Mutating a minibinder against a Staphylococcaceae stress protein

The starting design was an 87-residue helical minibinder, which lay with its third, fourth and fifth helices against a stress protein from Staphylococcaceae. All structures and binding effects here were predicted, and none were measured.

Target: MKIKLLSATILSTTLLLTACGGNEGKNDAQTEQKQKEVTIDTLIKSFDDKGLSVKDVKKMSHEDFGPAPMKSKEAKQFVVEKDMNARLFYYDNENDLKEMKKYYDQLGKESAMLFSHTYAKGKFLIQANGSIDEKVFKKYTDVMDKEIK

Starting binder: SEESREYTRKIVEDILKKLGIKPEEIPEVIEKMKEKPEEYADAIGALKFLGRLLEEEDAGELAEAVRQRLDIKNIKKLKKFVKEVQQ

This is the structural model for those sequences.
Amino acid sequence: MKIKLLSATILSTTLLLTACGGNEGKNDAQTEQKQKEVTIDTLIKSFDDKGLSVKDVKKMSHEDFGPAPMKSKEAKQFVVEKDMNARLFYYDNENDLKEMKKYYDQLGKESAMLFSHTYAKGKFLIQANGSIDEKVFKKYTDVMDKEIK
Amino acid sequence: SEESREYTRKIVEDILKKLGIKPEEIPEVIEKMKEKPEEYADAIGALKFLGRLLEEEDAGELAEAVRQRLDIKNIKKLKKFVKEVQQ
């Protein structure tokens, strides 16, 4: 045990010399992986840049959920087609995301009129009115796949 | 709990008000829709589910998911179907 600690100390010294020479490349790699770079707003901008409808973007609040709690950290609604919306949610807690997705998916099993298109990637959930064409919805999820790691 | 059921009831009543019916009218509306089940199957399913939420203990989030899912287009269609079977 004590002999290994002395050997590890020597290895640590060697690592320090190597680290001094390579800090610039390391810093560039570290800044590339920020979770903050993908947000609901950047995703909506990416949808718009691809020519996808994101009309009448509205921030969702507790009032939009009525008496039910809003478990997402942020949510925005936008119009995809007349009288049919999509909602994009961000969750701190992935279990809350999975639970909300399960609720939407359950509705579609009760009736086709209650069906939603849903897709989860990372900590984001998108839900869209089920009357929106699946091929149209896929265009949004393809953008999410490109932007969210 | 009594509080959780009250919240669920309020959400369901808000939806039904947009359809022009009361909760106690759901079974009668469904019965009339069953006279043309192929035409009204999706509406029957939606109304049955709304009626079921009134009996669940902790269904507030699920009821809100229904309210969020039923955009203007869906409310218009359901309301039209309700009116057709009540005439």

Binder Phe49, Leu62 and Val66 gathered around target Leu107, while Ala46, Arg69 and Leu70 rested on target Leu114, and Leu78 on target Met113. Alongside this hydrophobic patch, the binder's loop residue Asp71 made polar contacts with the target's strands. Each round mutated the best design so far, the incumbent, and was compared with it.

1. R52Y with D71G was predicted to be severely damaging, and no reliable pose emerged. Binder Arg52 had formed a salt bridge with target Glu110, while Asp71 had paired with target Arg87 and hydrogen-bonded to Asn85 and Asn129. Neither replacement carries a charge, so either loss could have been responsible.

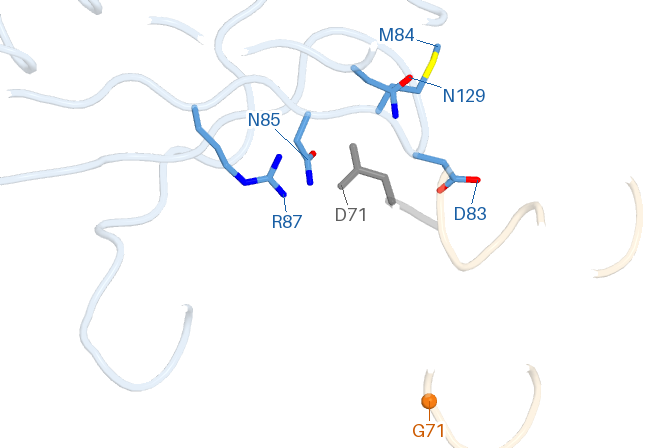
D71G near target Asn85, Arg87 and Asn129, with the old side chain gray, the new one orange and target residues blue. The close-ups each come from a single predicted structure, whose polar contacts are dashed; the text goes by what most predictions agree on, which may be fewer bonds.

2. G51V and I72E together were predicted to be tolerated, leaving the incumbent in place. Binder position 51 had no lasting target contact with either residue. Glu72 gave up the isoleucine's packing on target Asp83, which suggests that this contact mattered little.

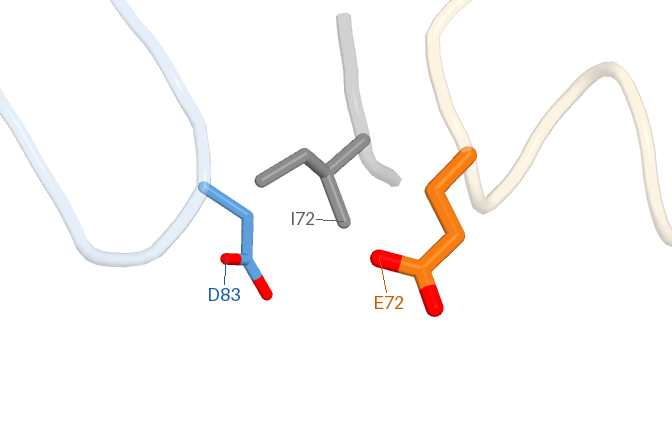
I72E beside target Asp83.

3. For L78F, the prediction was heavily damaging. Binder Leu78 had packed on target Met113, and with phenylalanine the complex could not be modelled with confidence. Both are hydrophobic, so the rigid ring's size or shape was the likelier problem.

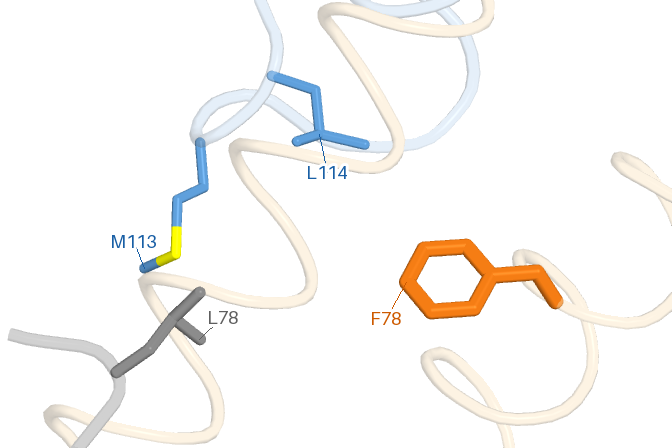
L78F with target Met113 and Leu114.

4. Combining L62A with D71N was predicted to be damaging. Binder Ala62 still reached target Tyr103 but no longer Leu107. Asn71, similar in shape to aspartate but neutral, lost the salt bridge to target Arg87 and only grazed Asp83 and Asn129. Either change could explain the decline.

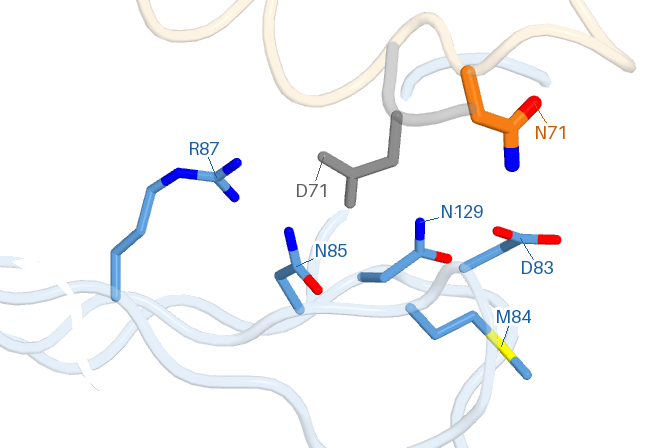
D71N near target Asp83, Asn85, Arg87 and Asn129.

5. E64A was predicted to be advantageous and became the incumbent. Binder position 64 packed on target Phe65 both before and after. Alanine plausibly suited that spot because it favors helices and removes a negative charge near target Asp64.

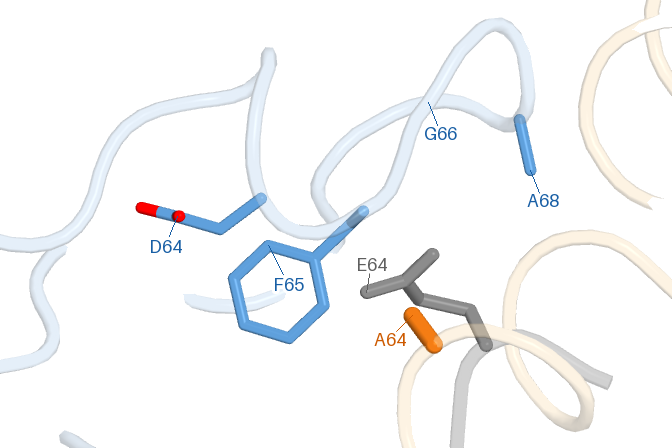
E64A with target Asp64 and Phe65.

6. The pair D42W and A65Y was predicted to be strongly damaging, with no dependable pose. Binder Asp42 had hydrogen-bonded through its backbone to target Ser111 and lain against Ala112, while Ala65 had sat on target Tyr104. A large aromatic ring may have crowded either site.

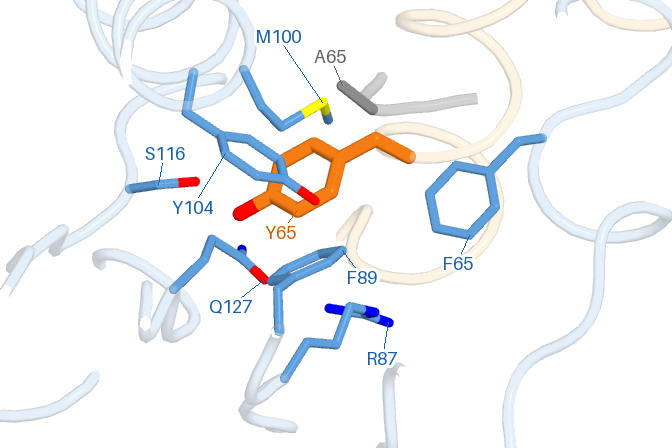
A65Y among target Phe65, Arg87, Met100 and Tyr104.

7. K73I, predicted to be advantageous, was carried forward. In the incumbent, binder Lys73 had only brushed target Asp83, and the isoleucine merely grazed target Asn129. Binder Arg67 gained a hydrogen bond to the backbone of target Glu63, but the local contacts did not explain the benefit.

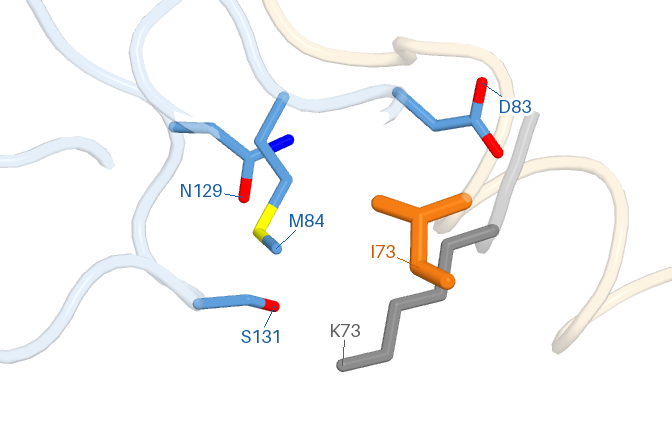
K73I near target Asp83, Met84 and Asn129.

8. R69K was predicted to be very damaging. Binder Arg69 had by now been packing on target Leu107 and Leu114, whereas lysine made only glancing contact with Leu114. Binder Arg67 also lost its new hydrogen bond. Keeping the positive charge was evidently not enough.

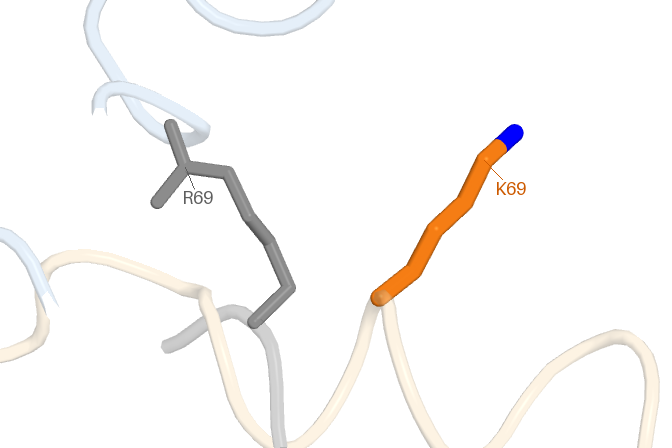
R69K, with no target residue close enough to be drawn.

9. Together, R69A and I72G were predicted to be highly advantageous, giving a new incumbent. Binder Ala69 packed on target Leu114, and Gly72 lightly touched target Asp83. Binder Ile11 gained packing on target Pro67, and Asp71 a backbone hydrogen bond to target Asn129. Alanine may suit the hydrophobic patch better than a long charged chain, and glycine may have eased the loop, but neither was tested alone.

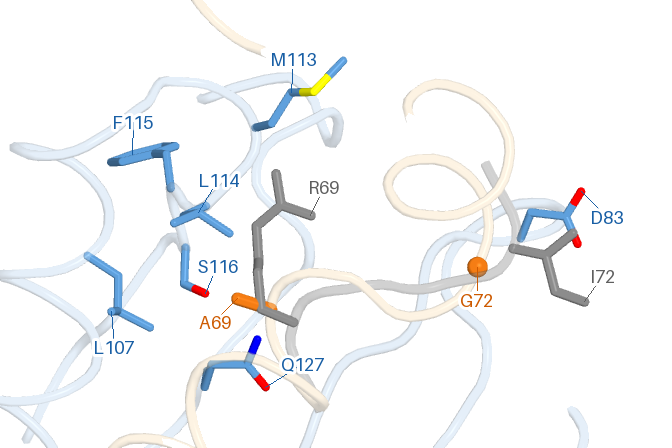
R69A and I72G with target Asp83, Leu107 and Leu114.

10. G60E plus V66A was predicted to be advantageous, and both mutations were kept. Binder Glu60 packed on target Ala68, which glycine had hardly reached, and Ala66 retained the contact with target Leu107. Binder Glu61 gained a hydrogen bond to target Tyr103 and packing on Pro69. Both replacements favor helices more than their predecessors, so either might have steadied the fourth helix.

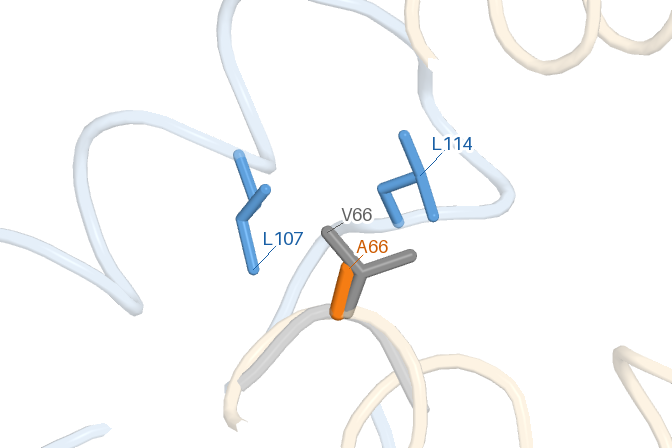
V66A beside target Leu107 and Leu114.

11. L62A with D71N, repeated on this incumbent, was predicted to be severely damaging. Binder position 62 lost target Tyr103 and Leu107, position 71 lost target Asn85, Arg87 and Asn129, and the pose shifted. The penalty was larger than in round 4, showing how a mutation's cost can depend on the surrounding design.

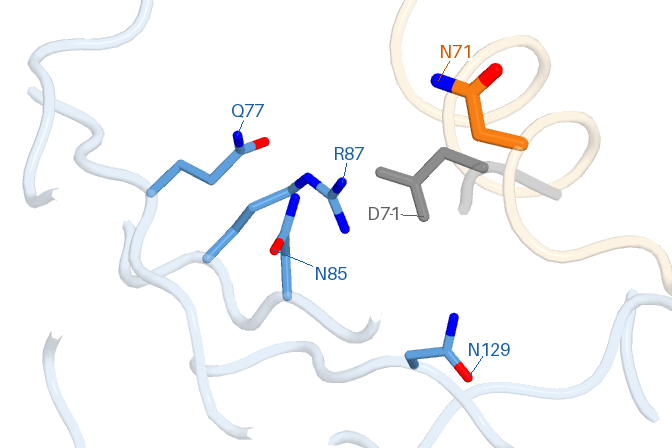
D71N near target Asn85, Arg87 and Asn129.

12. A65W was predicted to be greatly damaging and yielded no trustworthy pose. Binder Ala65 had fitted against target Tyr104. As a lone mutation, this gave more direct evidence than round 6 that the site has little room for a bulky ring.

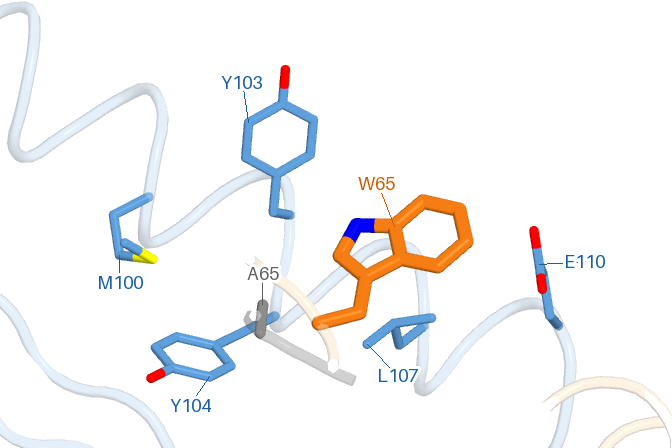
A65W with target Met100, Tyr103, Tyr104 and Leu107.

13. The prediction for L62F was that it would be tolerated, and it was not adopted. Binder Phe62 kept the packing on target Tyr103 and Leu107 and also reached Gln106, but Glu61 lost its hydrogen bond to target Tyr103. The site apparently accepted a larger hydrophobic group without rewarding it.

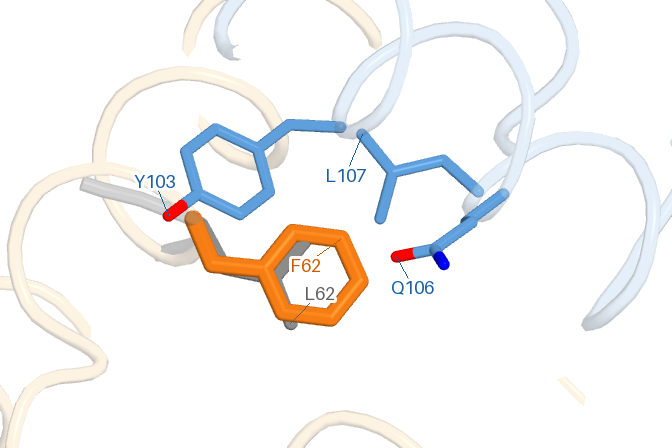
L62F with target Tyr103, Gln106 and Leu107.

14. Q68D and L78Q were jointly predicted to be heavily damaging, leaving the pose uncertain. Binder Gln68 had hydrogen-bonded to target Tyr104, Arg87 and the backbone of Asp64, a network that the shorter, charged aspartate might not sustain. L78Q also put a polar group where leucine had covered target Met113, so the cause remained ambiguous.

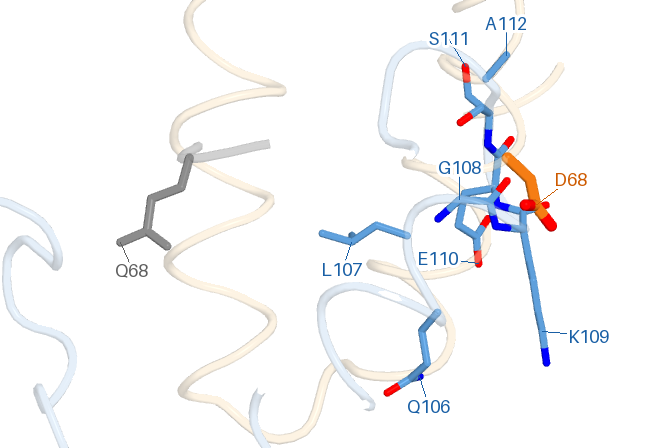
Q68D with target Gln106, Leu107 and Glu110.

15. I11L was predicted to be tolerated, and the incumbent stayed. At binder position 11, leucine packed on target Pro67 as isoleucine had, suggesting that either branching pattern could supply this hydrophobic contact.

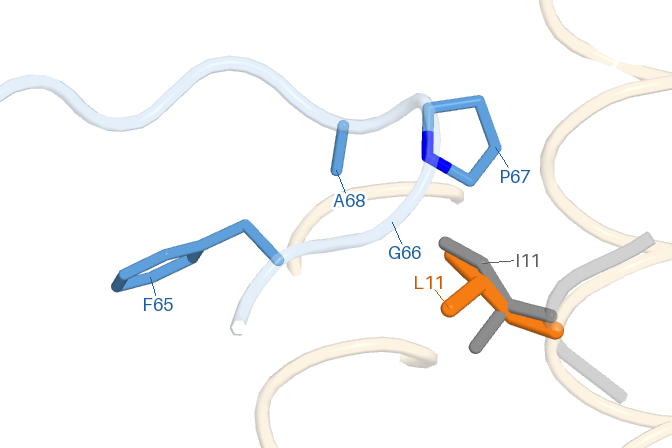
I11L near target Phe65, Gly66, Pro67 and Ala68.

16. A65F combined with D71T was predicted to be strongly damaging. The pose shifted, and binder Phe65 lay on target Lys71, Met100 and Tyr103 instead of Tyr104. Binder Thr71 hydrogen-bonded to target Arg87 but lacked the salt bridge and the bonds to Asn85 and Asn129. Crowding and loss of charge were both plausible causes.

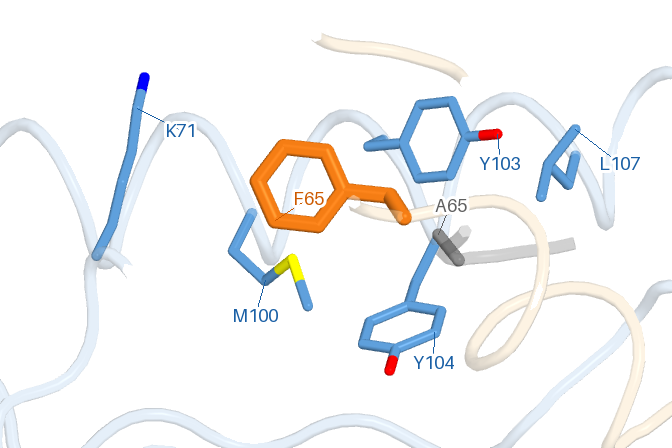
A65F with target Lys71, Met100, Tyr103 and Tyr104.

17. L62K with R67E was predicted to be severely damaging, and the binder took a different pose. Its Lys62 formed a salt bridge with target Glu110 in place of the hydrophobic packing on Tyr103 and Leu107. Binder Arg67 had hydrogen-bonded to the backbones of target Glu63 and Asp64, whereas Glu67 bonded through its own backbone to target Arg87. Putting a charge on the hydrophobic patch, or reversing one beside acidic residues, could each have unseated the binder.

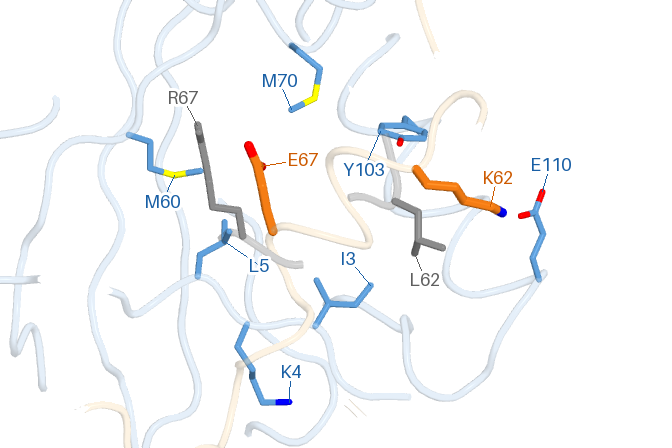
L62K and R67E with target Met60, Met70, Tyr103 and Glu110.

The best design overall came from round 10 and carried G60E, E64A, V66A, R69A, I72G and K73I. It was predicted to bind far better than the starting design, with a confidently modelled interface.

Final binder: SEESREYTRKIVEDILKKLGIKPEEIPEVIEKMKEKPEEYADAIGALKFLGRLLEEEDAEELAAAARQALDGINIKKLKKFVKEVQQ

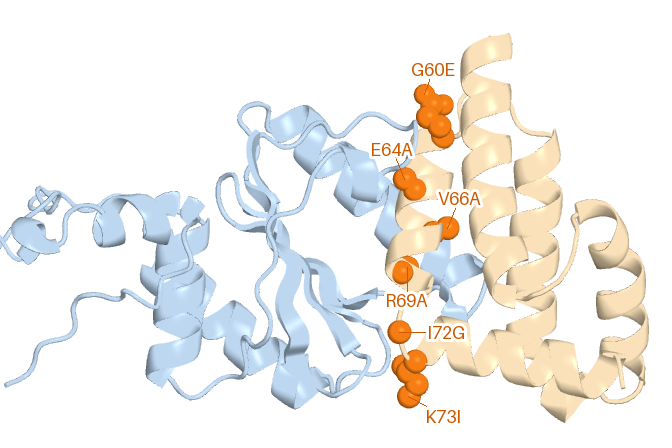
The whole final complex, with the target pale blue, the binder pale orange and side chains that differ from the start as orange spheres.

The predictions favored a close, largely hydrophobic fit over target Tyr103, Tyr104, Leu107, Met113 and Leu114. That meant leucine or phenylalanine at binder position 62, leucine at 78, and alanine at 65, as well as at 64 against target Phe65. Alanines at binder 66 and 69 also fitted, although each arrived with another mutation. Binder Phe49 covered the same patch but was never varied.

Around that patch, the favored designs kept binder Asp71 against target Arg87, Gln68 near target Tyr104, Arg67 beside target Glu63 and Asp64, and Arg52 opposite target Glu110. Every variant that replaced one of these fared worse, though always with a second mutation present. The clearest things to avoid, on these predictions, were a bulky ring at binder position 65, phenylalanine at 78 and lysine at 69.